# A three-helix minibinder on a RelE-family toxin

## The starting pose

The target is a RelE-family toxin from a type II toxin-antitoxin system of Paenibacillus; the sequence used may be one domain of it. The binder is an 89-residue minibinder. Every structure and every ranking here is computed, not measured in the laboratory, so whether any of these designs really binds is unknown.

Target sequence: MMRGRNFDMYQVGYISKRVKKEINEFSKQEQRAIEEAIEELCVNPRPLSRKYEQLWCCSEIKKIKVGRIRVFYQIDEKNSQIWIGKLDNRDSHTYKTDPKSWFQRTA

Starting binder sequence: MSPEEHKALAKEKKKEAAEYEKELNEVRKKLVELGYDDEDDRADNAIFAAIHVQAHAEELSEKELEELVSKVKAELEKLKKELKEIEAQ

The predicted pose of the binder on its target:
């Protein structure tokens, strides 16, 4: 069994235009913090330092924290891709939809 | 399990999940009101699991329904105990 010396790089994208709009609603400082976290995901898709966890209902959905911002994503290991499906602040009305629906493509 | 038994189980678990979601949000809000908001993701997994059960109860297996709702209930009881301890001080 061989261990690679280089981390695999993941490409990170947004599952839909809705997610891009969610990011743009945060402050510029928050947007920069989110971008820094996304850069980390490219080399460490499961960052324990960011309270990484999987949802009980949907183990394919991962969650990390950026300050008080929750970032939900899926990892496509086969294609080395990460898809951001939801970002929100706990202070909003965030508990209104089923997490699986965040990753459905819109028309 | 027969399709009829599974449908009855799903209906029961959907109702339980809805009540647990409501209670989870009530307990979480009380903890935040008392100044205990330092773990703002404390109830996340339980609440999302409860929402997921409500949305997909008939599509989930008996095992998935029992396991998810059991985890939701356990987390709710943990948070209730914490709230009771805080209120006793």
């Amino acid at each position: 069994m061989m261990r690679g010396r280089n981390f695999d790089m993941y490409q990170v994208g947004y599952i839909s235009k809705r997610v891009k709009k969610e990011i743009n609603e945060f402050s510029k400082q928050e947007q920069r913090a989110i971008e820094e976290a996304i850069e980390e995901l490219c080399v460490n898709p499961r960052p324990l330092s960011r309270k990484y966890e999987q949802l009980w209902c949907c183990s394919e959905i991962k969650k990390i924290k950026v300050g008080r911002i929750r970032v939900f994503y899926q990892i496509d290991e086969k294609n080395s891709q990460i898809w951001i499906g939801k970002l929100d602040n706990r202070d909003s009305h965030t508990y209104k939809t089923d997490p699986k629906s965040w990753f459905q493509r819109t028309a | 399990m027969s399709p009829e038994e599974h449908k009855a189980l799903a209906k029961e678990k959907k109702k339980e999940a809805a009540e647990y979601e409501k209670e989870l949000n009530e307990v979480r809000k009380k903890l935040v009101e008392l100044g205990y908001d330092d773990e703002d993701d404390r109830a996340d997994n339980a609440i999302f699991a409860a929402i997921h059960v409500q949305a997909h109860a008939e599509e989930l297996s008996e095992k998935e329904l029992e396991e998810l709702v059991s985890k939701v209930k356990a987390e709710l009881e943990k948070l209730k105990k914490e709230l009771k301890e805080i209120e006793a001080q």

In the modelled pose, the binder's helix 2 does most of the work. At one end, D41 and D44 form salt bridges with target K63, and D44 also pairs with R70. In the middle, N45 hydrogen-bonds to E53 and to the backbone of Q54 and W56, while F48 sits among F72, Y95, P99 and W102. Further along, I51 meets Y95 and D98, and H52 lies on C57 and C58. Helix 3 adds L68, K71 and E75 against W56. The target surface is thus a mixture: basic residues at one side, aromatic and nonpolar ones in the middle, and an acidic residue, D98, near the far end.

Each trial below is compared with the running best, which changes only when a trial outperforms it.

## Around the target's W56

Trial 1 makes the swap K71R on helix 3. K71 rests on target W56 and has no other listed contact. The swap performs on a par with the starting design in silico, which remains the running best. R71 keeps the same contact with W56, and the positive charge is retained, which probably explains the small effect.

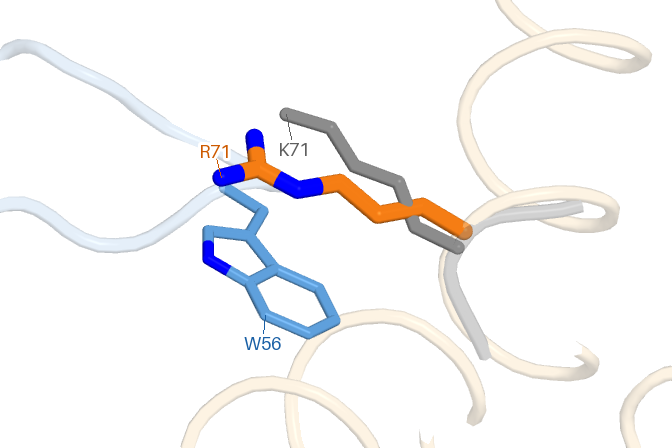
K71R beside target W56, with the old side chain in gray, the new one in orange and the target residue in blue. Each close-up shows one of several predicted models, with close polar atoms joined by dashes; a bond that most other predictions lack is treated as absent in the text.

Trial 2 makes the swap N45Q on helix 2. N45 hydrogen-bonds to E53 and, through its side chain, to the backbone of Q54 and W56; it also lies against L55 and W56. In silico, N45Q outperforms the starting design and becomes the running best. Q45 keeps every one of those contacts. Glutamine has the same amide group on a longer side chain, and that extra reach may suit this loop better, though the contact list alone does not show why.

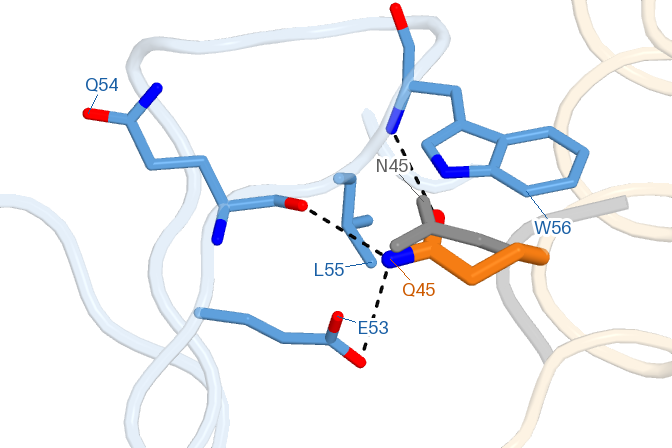
N45Q with target residues E53, Q54, L55 and W56.

Trial 3 combines E39N, near the start of helix 2, with E75D on helix 3. The backbone of E39 hydrogen-bonds to K65, and E75 touches W56. The pair underperforms the running best by a wide margin in silico and is dropped. Yet N39 keeps the backbone bond and gains contact with R68, and D75 still reaches W56. The contacts do not explain so large a fall. Losing a negative charge beside a basic surface may contribute, but the two swaps cannot be separated.

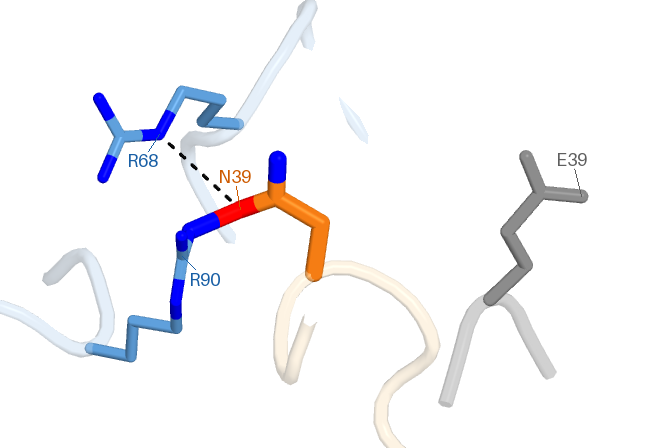
E39N with target residues R68 and R90, the old binder laid onto the new pose.

Trial 4 returns to K71R, now in the background that carries Q45. K71 still lies on W56. The result is level with the running best in silico, so K71 stays. As before, R71 makes the same contact, consistent with a site where either long, positively charged side chain is tolerated.

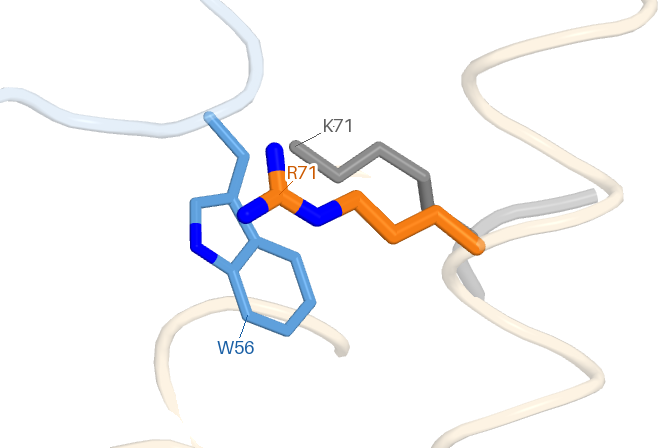
K71R beside target W56, in the background carrying Q45.

## The C57–C58 patch and its edges

Trial 5 pairs E4S on helix 1 with H52F on helix 2. E4 has no steady contact with the target. H52 lies on C57, C58 and K100 and hydrogen-bonds to D98. Together the swaps neither outperform nor underperform the running best in silico, and neither is kept. F52 holds the contacts with C57, C58 and K100 but gives up the bond to D98. Greater nonpolar contact may offset that loss.

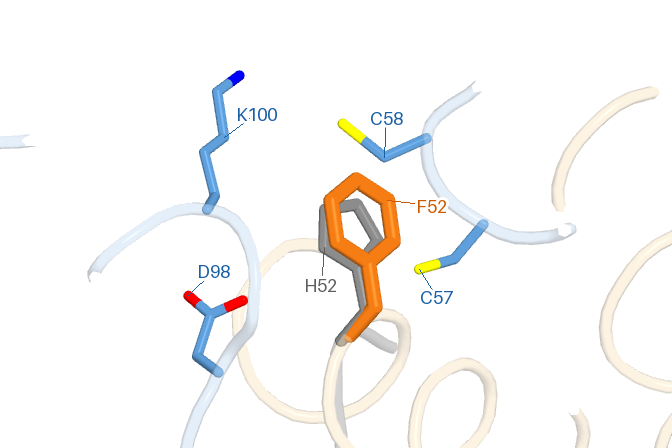
H52F with target residues C57, C58, D98 and K100.

Trial 6 pairs D40A with H52F, both on helix 2. D40 makes only glancing contact with K51, E53 and K65, while H52 has the contacts just described. This pair outperforms the running best in silico, and both swaps are carried forward alongside Q45. A40 has no steady contact, and F52 rests on C57 and C58. Nearby, D37 now forms salt bridges with K65 and R70, and D38 with K65. Removing one acid from a crowded acidic stretch may let its neighbors pair better, but this trial alone cannot divide the credit.

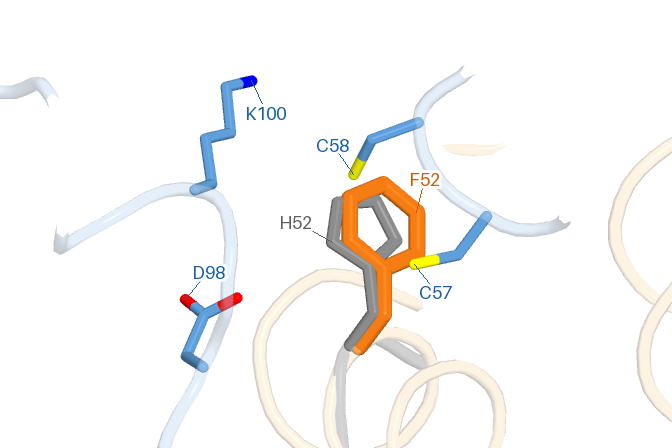
H52F, from the trial that also carries D40A, with target residues C57, C58, D98 and K100.

Trial 7 makes the swap E59Q toward the end of helix 2. E59 only grazes K100. The swap matches the running best in silico, and E59 stays. Q59 has no steady contact at all, so the lost charge probably matters little at this margin of the interface.

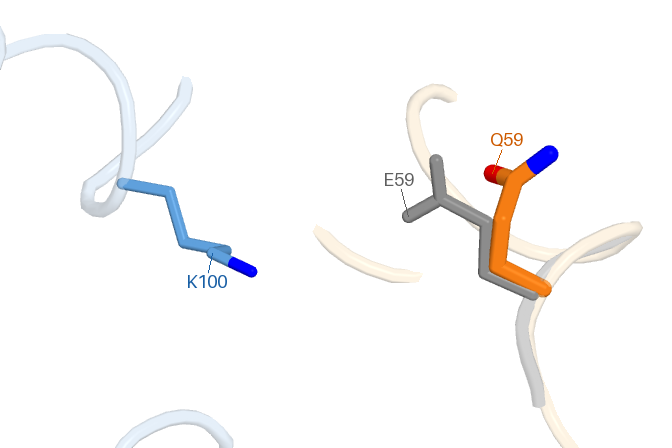
E59Q near target residue K100.

## Along helix 2, from the basic patch to D98

Trial 8 combines D41N with A55V. D41 forms salt bridges with K63, K65 and R70; A55 comes only marginally near D98. In silico the pair underperforms the running best and is set aside. N41 hydrogen-bonds to E53 and K63 instead, and V55 now rests against D98. A neutral amide cannot replace the acid's charge pairing with three basic residues, which is a likely cost, though V55 may share the blame.

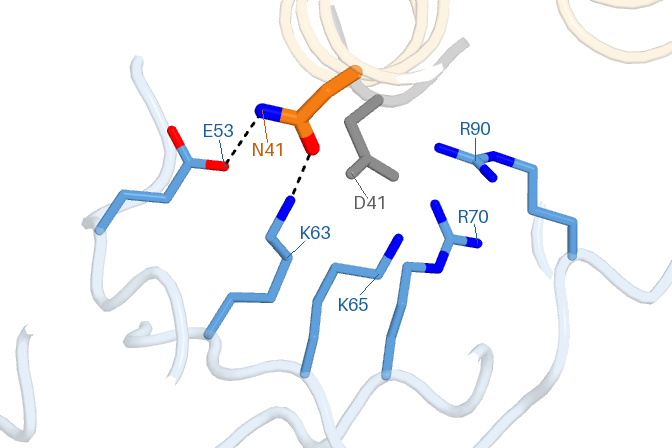
D41N with target residues E53, K63, K65, R70 and R90.

Trial 9 makes the swap F48Y. F48 is buried among L55, F72, K96, P99 and W102. Y48 draws level with the running best in silico, without displacing it. The new side chain keeps its ring against F72, K96, P99 and W102, loses L55 and hydrogen-bonds to D88. Retaining the aromatic ring while adding a polar contact plausibly balances out.

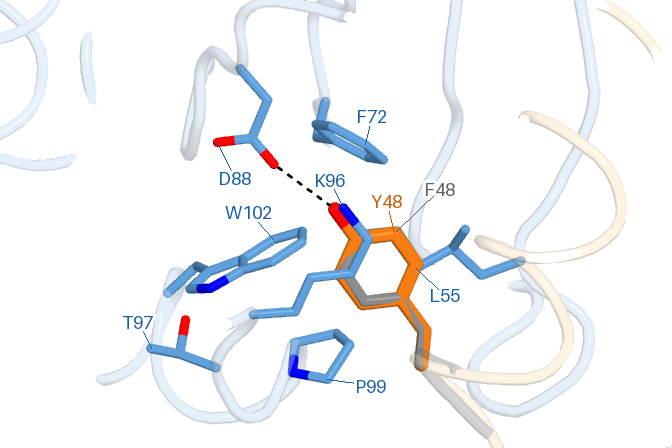
F48Y with target residues L55, F72, D88, K96, T97, P99 and W102.

Trial 10 makes the swap I51F. I51 lies against K96, T97 and D98. The phenylalanine underperforms the running best in silico, so I51 remains. F51 touches the same three residues, so the contacts do not account for the drop; the bulkier ring may simply fit less well.

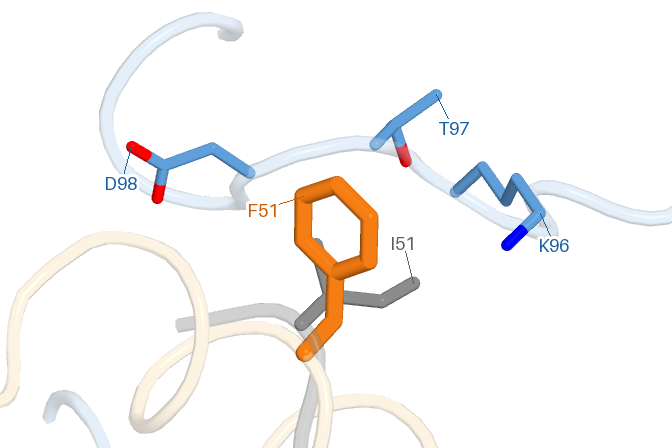
I51F with target residues K96, T97 and D98.

Trial 11 makes the swap F52H, restoring the original histidine while A40 and Q45 stay. F52 rests on C57 and C58. The outcome is a tie with the running best in silico, and F52 is retained. H52 regains K100 and the hydrogen bond to D98. Polar and nonpolar contacts appear to trade evenly here, which suggests that H52F is not the main source of the gain in trial 6 and points toward D40A.

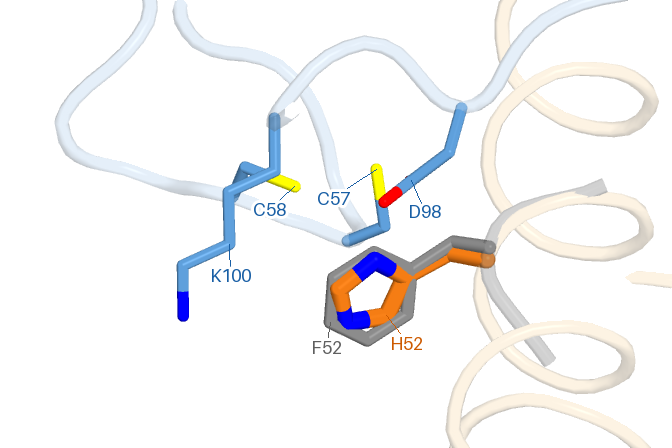
F52H with target residues C57, C58, D98 and K100.

Trial 12 combines R28I on helix 1 with A55I on helix 2. R28 hydrogen-bonds to the backbone of R90 and S92 but also sits near K96, a like charge; A55 has its marginal approach to D98. The pair underperforms the running best in silico and is rejected. I28 touches R90 without those hydrogen bonds, and I55 rests on D98. Placing a nonpolar side chain against an acid may be unhelpful, but either swap could be responsible.

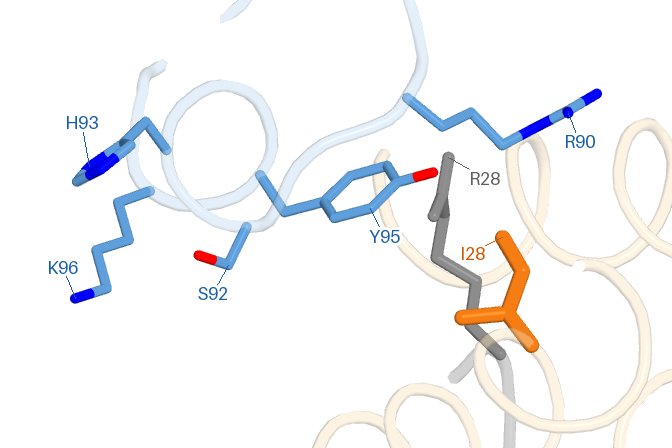
R28I with target residues R90, S92, H93, Y95 and K96.

Trial 13 makes the swap F52V. F52 is on C57 and C58, as before. Valine performs about as well as the running best in silico, which is unchanged. V52 meets C57, P99 and K100 while losing C58. Several salt bridges from D37 and D41 are also absent from this pose, yet the ranking holds. Position 52 seems tolerant of varied side chains.

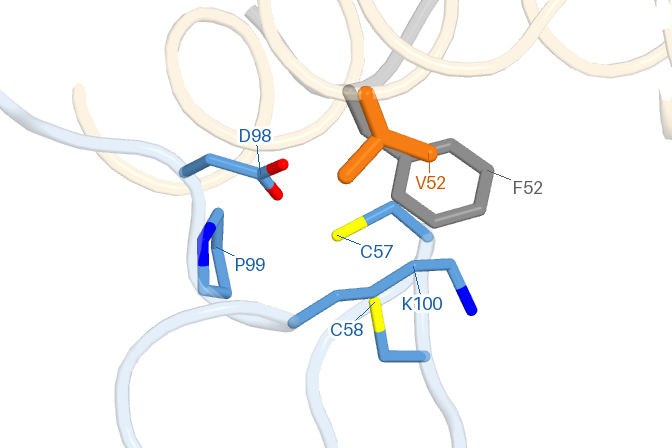
F52V with target residues C57, C58, D98, P99 and K100.

## Acids, helix 1 and the helix 3 edge

Trial 14 combines D44E with A55Q. D44 forms a salt bridge with K96, and A55 is at the fringe of D98. The pair underperforms the running best in silico and is not adopted. E44 pairs with K63 and R70 and also contacts Y95, while Q55 rests on D98. These contacts look richer, so they do not explain the decline, and the swaps cannot be judged separately.

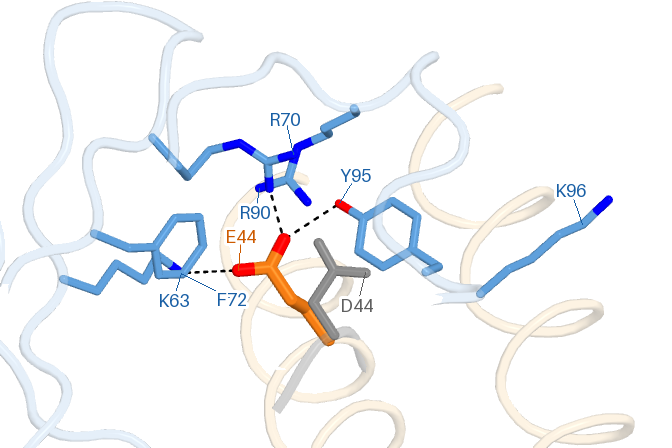
D44E with target residues K63, R70, F72, R90, Y95 and K96.

Trial 15 combines R28I with K29F, neighbors on helix 1. R28 has its backbone hydrogen bonds to R90 and S92 and its proximity to K96; K29 lies on H93. In silico this pair, too, underperforms the running best. I28 touches R90, while F29 has no steady contact with the target. The loss of polar contacts from R28 and of K29's place on H93 may both count.

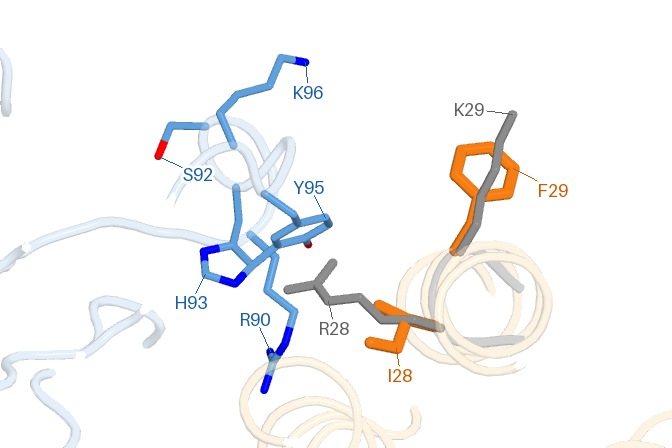
R28I and K29F with target residues R90, S92, H93, Y95 and K96.

Trial 16 combines R28A with K71R. R28 has the contacts given above, and K71 lies on W56. The pair equals the running best in silico, which stands. A28 makes no steady contact, and R71 keeps W56. Losing R28's hydrogen bonds may be balanced by removing its like charge from beside K96.

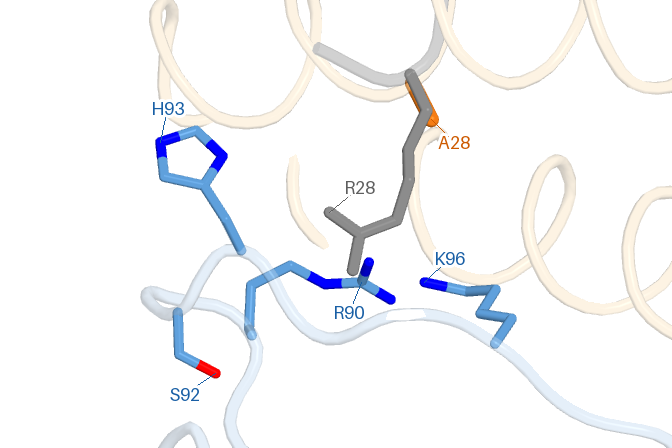
R28A with target residues R90, S92, H93 and K96.

Trial 17 makes the swap L68Q on helix 3. L68 rests on C57. The swap shows no clear difference from the running best in silico, and L68 is kept. Q68 maintains the contact with C57, suggesting that this edge does not strictly require a nonpolar side chain.

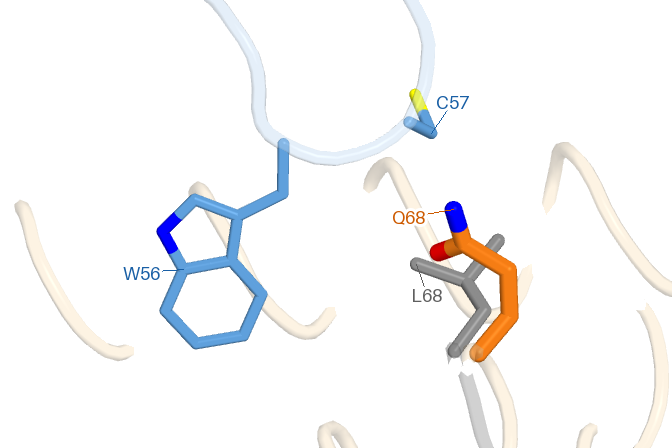
L68Q with target residues W56 and C57.

## The overall best design

The overall best is the design from trial 6, carrying D40A, N45Q and H52F. It outperforms the starting design by a wide margin in silico, and its modelled interface is confident.

Final binder sequence: MSPEEHKALAKEKKKEAAEYEKELNEVRKKLVELGYDDEADRADQAIFAAIFVQAHAEELSEKELEELVSKVKAELEKLKKELKEIEAQ

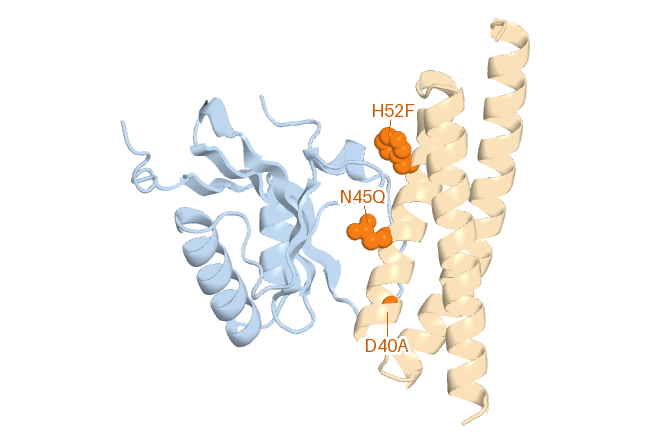
The whole final complex, with the target in pale blue, the binder in pale orange and the side chains that differ from the start as orange spheres.

## What this target wants from a binder

The predictions favor a helix that presents acids to the basic patch of K63, K65 and R70. D37, D38 and D41 fill that role in the final pose, while D44 pairs with K96. Acids need not fill every site, however: A40 belongs to the best design. Neutralizing D41 and lengthening D44 both appear only in weaker pairs, so caution is advised there, not certainty.

At position 45, the predictions favor glutamine, whose side chain reaches E53 and the backbone of Q54 and W56. Position 48 wants an aromatic ring among F72, P99 and W102, and phenylalanine or tyrosine serves. Position 51 favors isoleucine over phenylalanine. Position 52 accepts phenylalanine, histidine or valine.

Position 55 is best left as a small alanine: valine, isoleucine and glutamine all occur in underperforming pairs, though never alone. On helix 1, R28 can apparently become alanine, whereas isoleucine there appears only in weaker combinations. On helix 3, position 71 accepts lysine or arginine against W56, and position 68 accepts leucine or glutamine. The E39N and E75D combination is the one to avoid most firmly, even though its contacts do not reveal which swap does the harm.